The binder covers a patch of a bacterial YdhG-like domain-containing protein where several strands and their flanking loops present hydrophobic, polar and basic side chains. All structures and binding effects described here are computed rather than measured, and may be mistaken.

Target sequence: MTNRNDKVDQLMERLDHPHKDAVEHLRAVILAVDPGITEQVKWNAPSFRYGGDDRVTFQLKSQDVQLVFHRGAAVREDAETFAFTDDTGLMQWRTNDRAVVAFKDLAEAEANEQAFSGLVRRWIEA

Starting minibinder, 84 residues: QLSEYYEDYKDDADEFLEFLKRKRKEAKGKKTKEAKEVLKLAAELGLDEAAFADEDADGDVDENYFPYWTMMFLYEEFQREKRQ

Binder helix 4 supplies most of the starting interface, crossing the strands at target Val68 and Arg98 and following the target loop from His70 to Val75. Binder helix 1 lies against the loop bearing target Trp43. Each step is compared with the baseline, the best design up to that point.

## Step 1: Glu76Tyr

Within the binder, Glu76Tyr is predicted to decrease affinity for the target. Binder Glu76, in helix 4, hydrogen-bonds to target His70, rests against Gly72 and forms a salt bridge with Arg98. The variant cannot be placed reliably, but a neutral tyrosine could not keep that charge pairing.

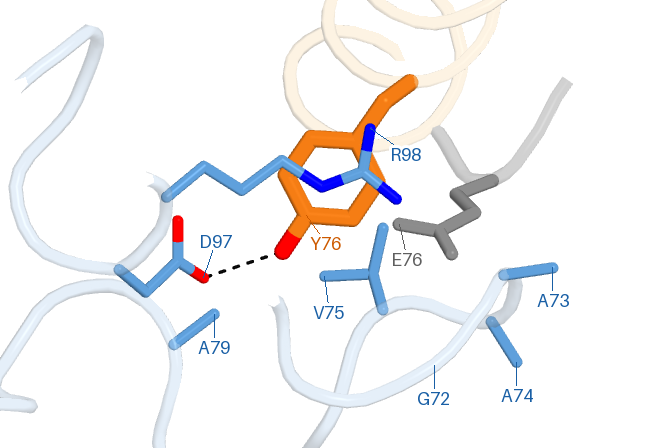
Glu76Tyr, with the old side chain in gray, the new one in orange and target residues, including Gly72, Ala73 and Arg98, in blue. Throughout, dashed lines are the polar contacts of just the one model drawn; the text follows the consensus of the predictions, so the two can differ.

## Step 2: Tyr75Phe

Carrying Tyr75Phe, the design is expected to bind far more weakly than the baseline. Binder Tyr75, in helix 4, lies against target Trp43. The variant has no dependable pose, and this packing contact alone does not explain why removing the hydroxyl costs so much.

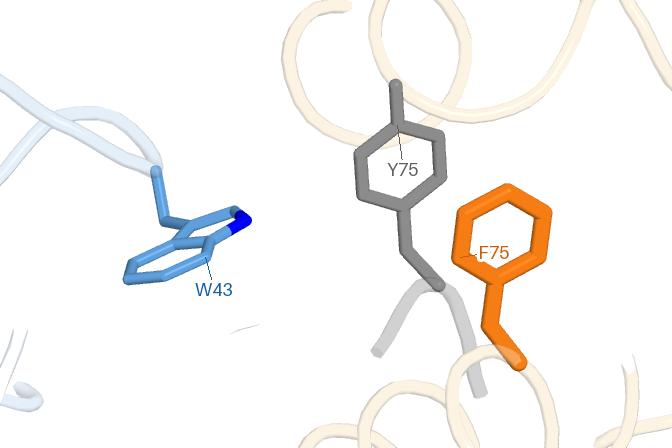
Tyr75Phe beside target Trp43.

## Step 3: Arg80Tyr

Engineered into the baseline, Arg80Tyr greatly loosens predicted binding. Binder Arg80, in helix 4, hydrogen-bonds to the backbone of target Gly72 and touches Ala73, although it sits near the like charge of target Arg98. The variant's placement is uncertain; arginine's hold on the loop may outweigh any repulsion.

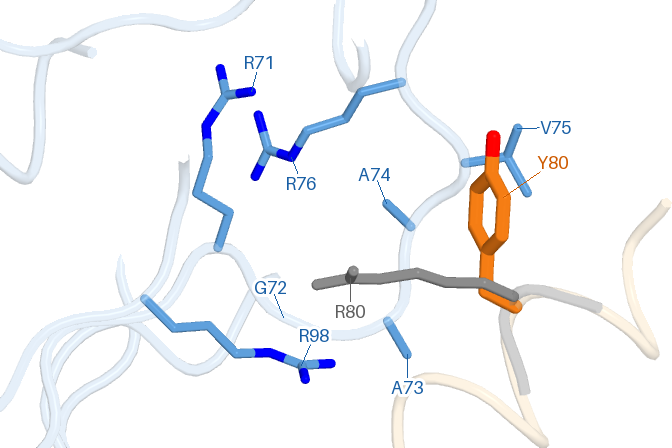
Arg80Tyr overlaid on the baseline pose, with target Gly72, Ala73 and Arg98.

## Step 4: Phe66Asn

When Phe66Asn is introduced into the baseline, computed binding improves. Binder Phe66, in the loop before helix 4, packs against target Gln59 and Ser62, whereas asparagine only grazes these and target Gln66. Binder Met72 also loses contact with target His70. The lighter contacts do not explain the gain, though a bulky aromatic ring may suit this polar patch poorly. Phe66Asn is carried forward.

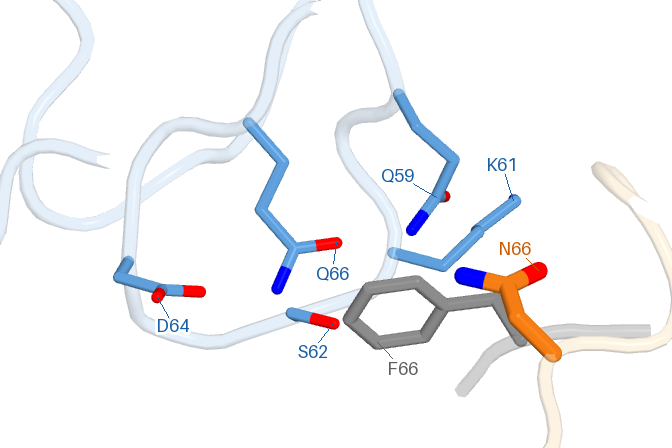
Phe66Asn near target Gln59, Ser62 and Gln66.

## Step 5: Tyr5Phe

The Tyr5Phe substitution sharply decreases the binder's predicted affinity. In the baseline, binder Tyr5 of helix 1 contacts target Trp43 and Asn44 and hydrogen-bonds to the Trp43 backbone. No reliable pose emerges with phenylalanine, which keeps the ring, suggesting that the hydroxyl matters.

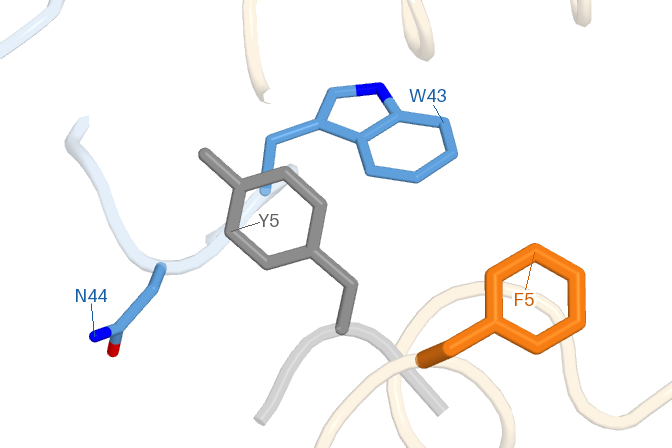
Tyr5Phe overlaid on the baseline pose, with target Trp43 and Asn44.

## Step 6: Arg83Phe

With Arg83Phe, the design is modelled as a much weaker binder than the baseline. Binder Arg83, at the end of helix 4, touches target Ala73 and hydrogen-bonds to its backbone. A phenyl ring cannot donate such a bond, which may contribute, although the variant's binding mode is unresolved.

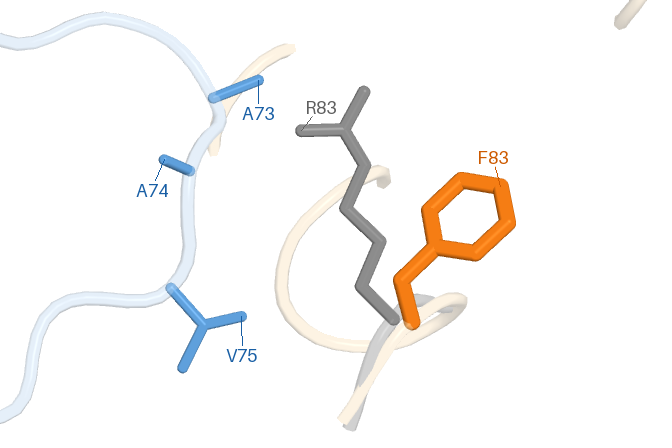
Arg83Phe superposed on the baseline pose, with target Ala73, Ala74 and Val75.

## Step 7: Glu76Thr

Built into the baseline, Glu76Thr is predicted to loosen binding greatly. The variant is not docked with confidence. Threonine is probably too short to replace binder Glu76 at target His70 and Arg98, and it is also uncharged and less favorable in a helix.

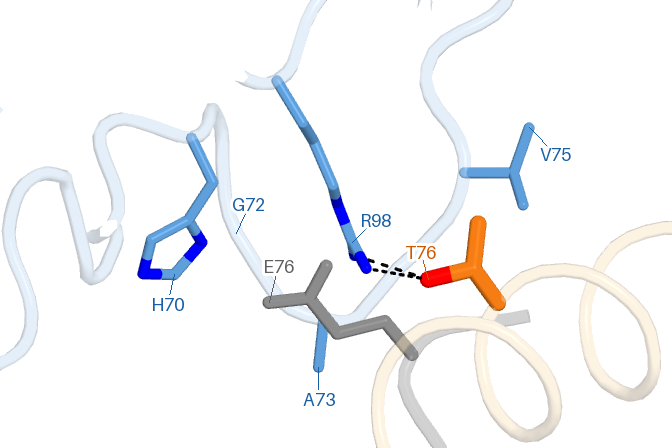
Glu76Thr near target His70, Gly72 and Arg98.

## Step 8: Asp8Tyr

When Asp8Tyr is introduced, modelled binding is severely weakened. Binder Asp8, in helix 1, fits against target Lys42 and Trp43 and hydrogen-bonds to the Trp43 backbone. Tyrosine yields no trustworthy pose and presumably cannot reproduce this close polar fit.

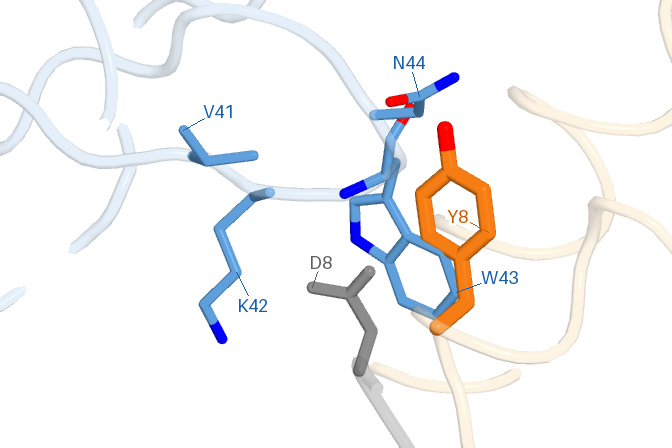
Asp8Tyr overlaid on the baseline pose, with target Lys42, Trp43 and Asn44.

## Step 9: Asn66Leu

Within the binder, Asn66Leu does not appreciably alter predicted affinity. Where asparagine skims the surface, leucine packs against target Gln66, Gln92, Arg94 and Val100 in a shifted pose. Binder Tyr5 gains a hydrogen bond to target Lys61, and binder Glu63 and Asn64 meet target Gln63 and Asp64, respectively. However, binder Tyr68 leaves target Lys61, and binder Trp69 leaves target Gln59 and Gln66. Gains and losses appear to cancel, and the baseline keeps Asn66.

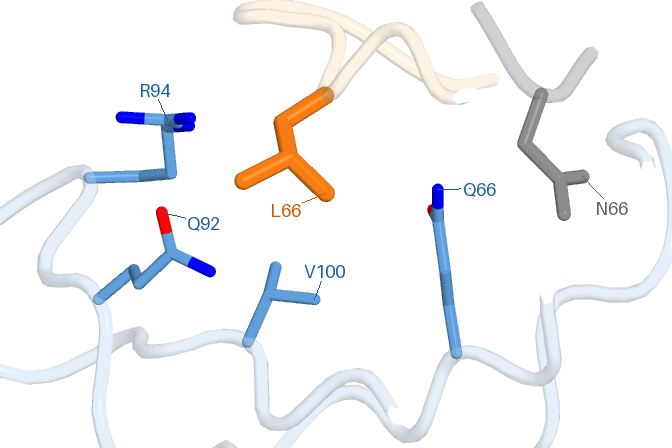
Asn66Leu, with the old binder laid onto the new pose, near target Gln66, Gln92, Arg94 and Val100.

## Step 10: Gln79Phe

Carrying Gln79Phe, the design is expected to bind much less tightly than the baseline. Binder Gln79, in helix 4, rests on target Ala73. The variant has no well-defined placement; a rigid ring may fit this loop less readily than a flexible polar chain.

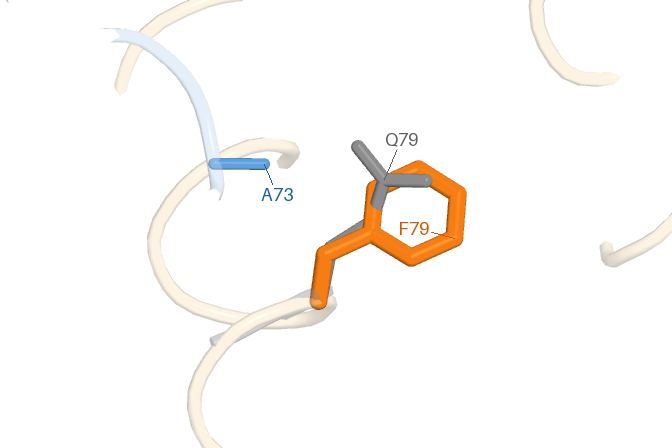
Gln79Phe superposed on the baseline pose, with target Ala73.

## Step 11: Tyr68Phe

Engineered into the baseline, Tyr68Phe loosens computed binding drastically. Binder Tyr68, in helix 4, lies against target Lys61, and the variant cannot be positioned reliably. The result points to a role for the hydroxyl that the baseline contact does not reveal.

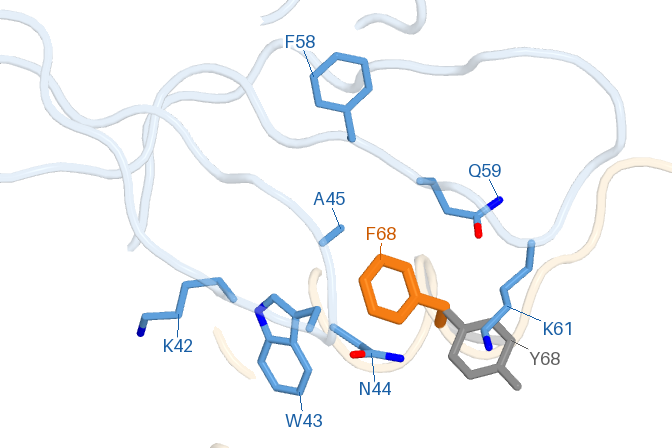
Tyr68Phe overlaid on the baseline pose, with target Trp43, Gln59 and Lys61.

## Step 12: Phe73Gln

When Phe73Gln is introduced, predicted binding is greatly weakened. Binder Phe73, in helix 4, covers target Val68 and Arg98. The new pose is uncertain, but polar glutamine is probably a poor substitute for a ring that can pack against both valine and arginine.

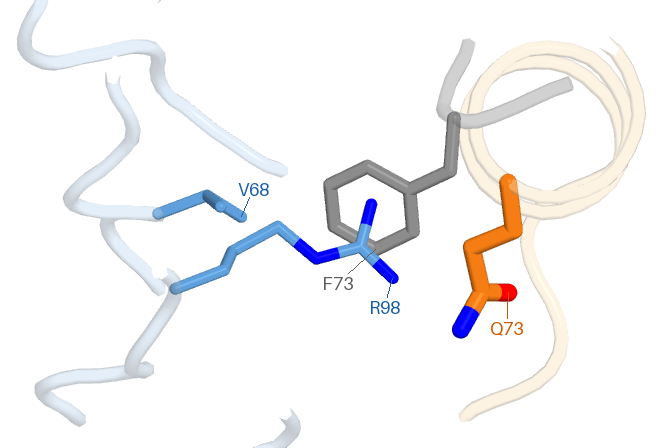
Phe73Gln beside target Val68 and Arg98.

## Step 13: Tyr5Val

Within the binder, Tyr5Val causes a large drop in computed affinity and leaves the pose in doubt. Valine has neither the ring that meets target Trp43 and Asn44 nor a hydroxyl. Together with Tyr5Phe, this suggests that hydrophobicity alone is insufficient here.

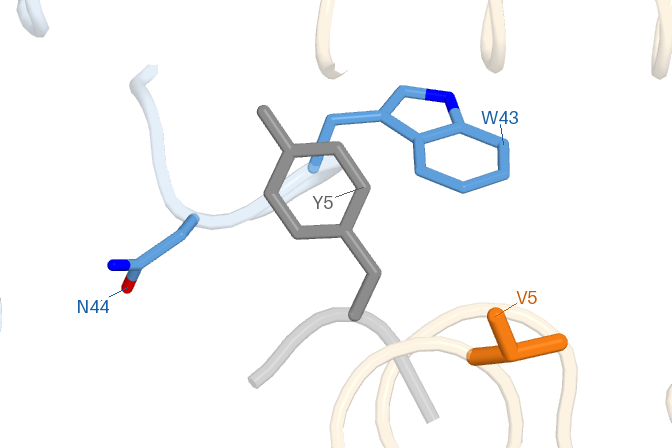
Tyr5Val superposed on the baseline pose, with target Trp43 and Asn44.

## Step 14: Asp8Trp

Bearing Asp8Trp, the design is predicted to be a far weaker binder than the baseline. As with tyrosine at this position, no convincing complex results. A large neutral ring probably cannot mimic the compact aspartate beside target Lys42 and the Trp43 backbone.

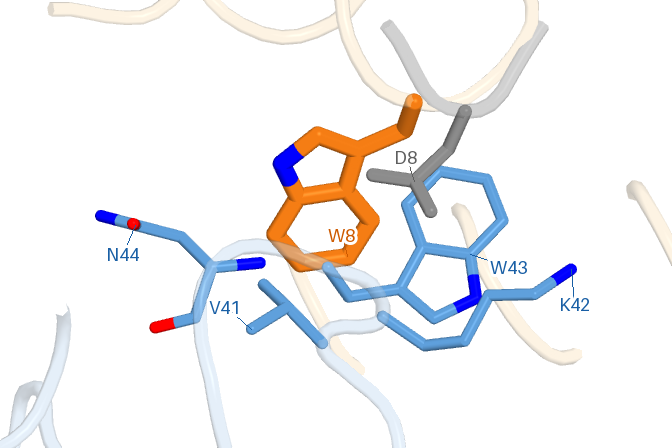
Asp8Trp overlaid on the baseline pose, with target Lys42, Trp43 and Asn44.

## Step 15: Glu76Trp

Placed in the baseline, Glu76Trp loosens modelled binding. Tryptophan lies against target His70 but gives up the hydrogen bond to it, the Gly72 contact and the Arg98 salt bridge. Binder Met72 also loses contact with target Val68. Both aromatic replacements fare less badly than threonine, so ring packing may partly compensate for the missing carboxylate.

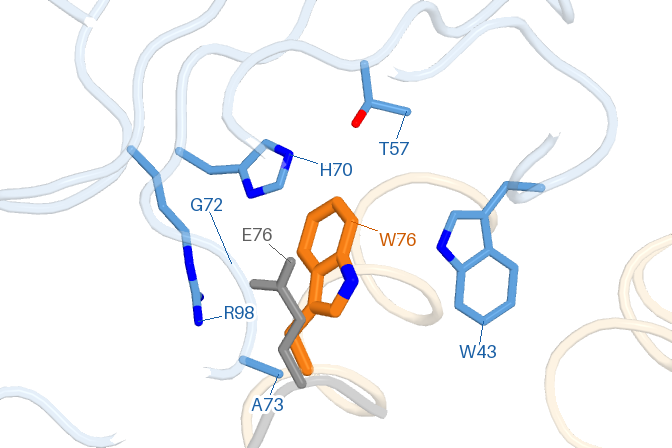
Glu76Trp near target His70, Gly72 and Arg98.

## Step 16: Glu77Asp

When Glu77Asp is introduced into the baseline, predicted binding is improved. Binder Glu77, in helix 4, has no consistent target contact, whereas aspartate forms a salt bridge with target Arg98. In addition, binder Phe73 reaches target Arg94, binder Glu76 hydrogen-bonds to the backbone of target Gly72, and binder Arg80 forms a salt bridge with target Asp97. Since the charge is unchanged, the shorter chain probably positions it better. Glu77Asp joins Phe66Asn in the baseline.

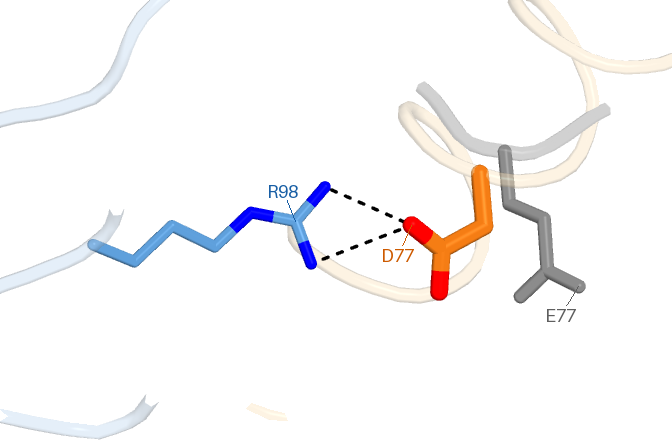
Glu77Asp beside target Arg98.

## Step 17: Arg83Tyr

The Arg83Tyr substitution decreases the binder's computed affinity. In this baseline, binder Arg83 rests against target Ala73, while tyrosine only brushes target Val75. As with phenylalanine, an aromatic ring seems to follow this loop less well than the flexible arginine.

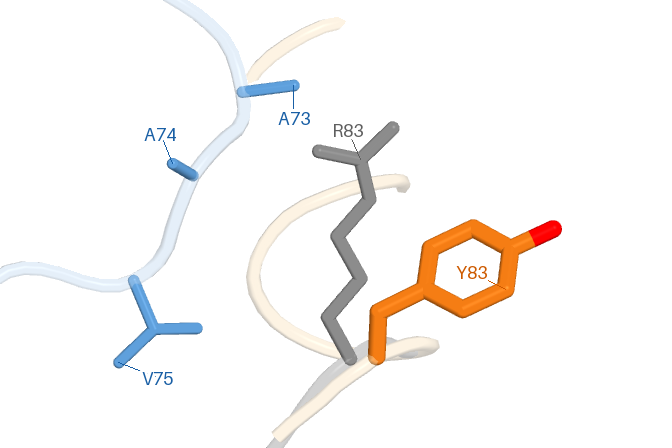
Arg83Tyr near target Ala73, Ala74 and Val75.

## Step 18: Asp8Gln

Carrying Asp8Gln, the design is expected to bind far more weakly than the baseline. Glutamine can form hydrogen bonds, yet it too gives no reliable pose. The site at target Lys42 and Trp43 thus appears to need aspartate's charge, its short reach or both.

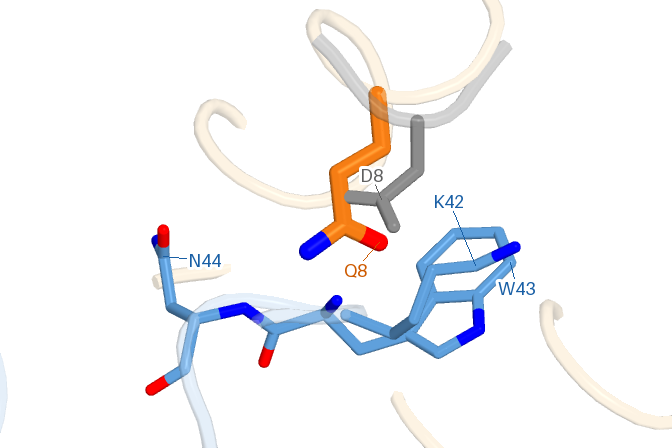
Asp8Gln superposed on the baseline pose, with target Lys42, Trp43 and Asn44.

## Step 19: Trp69Thr

Engineered into the baseline, Trp69Thr is predicted to tighten binding. Binder Trp69, in helix 4, spans target Gln59, Gln66 and Val100 and hydrogen-bonds to Gln66. Threonine instead hydrogen-bonds to target Gln59, while binder Asn66 now packs against that residue and hydrogen-bonds to the backbone of target Lys61. The smaller side chain may let the binder loop settle closer. Trp69Thr is retained.

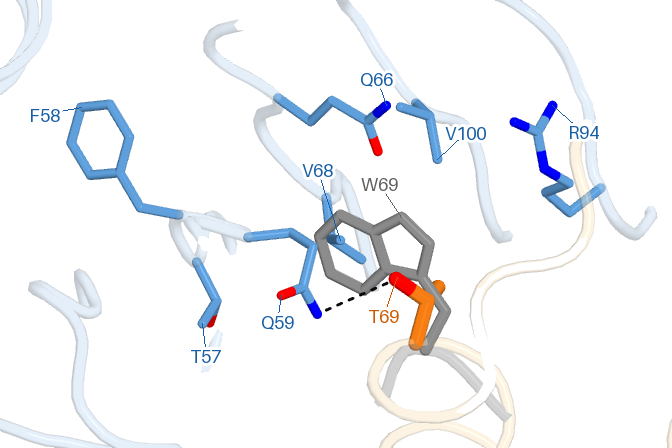
Trp69Thr near target Gln59, Gln66 and Val100.

## Resulting design and target preferences

The best design overall is Phe66Asn/Trp69Thr/Glu77Asp. It is predicted to bind far better than the starting design, and its interface is modelled with confidence.

Final sequence: QLSEYYEDYKDDADEFLEFLKRKRKEAKGKKTKEAKEVLKLAAELGLDEAAFADEDADGDVDENYNPYTTMMFLYEDFQREKRQ

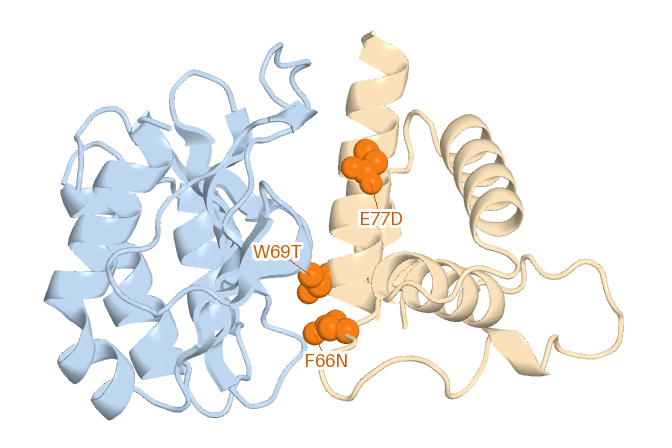
The whole final complex, with the target in pale blue, the binder in pale orange and the Phe66Asn/Trp69Thr/Glu77Asp side chains as orange spheres.

Around target Trp43 and Lys61, the predictions favor aspartate at binder position 8 and tyrosines at 5, 68 and 75. Over target Val68, they favor hydrophobic packing by binder Phe73, accompanied by the untested Met72. Beside target Gln59, they prefer modest size, with threonine at binder position 69 and asparagine at 66, although leucine does as well at 66 when tested alongside Trp69.

Target Arg98 is best met by the carboxylates of binder Glu76 and Asp77, and the loop around target Ala73 by the long polar chains of binder Gln79, Arg80 and Arg83. The predictions argue against aromatic rings at binder positions 8, 66, 69, 76, 79, 80 and 83, against neutral replacements for Asp8 or Glu76, against glutamine at 73, and against removing the hydroxyl from any of the interface tyrosines.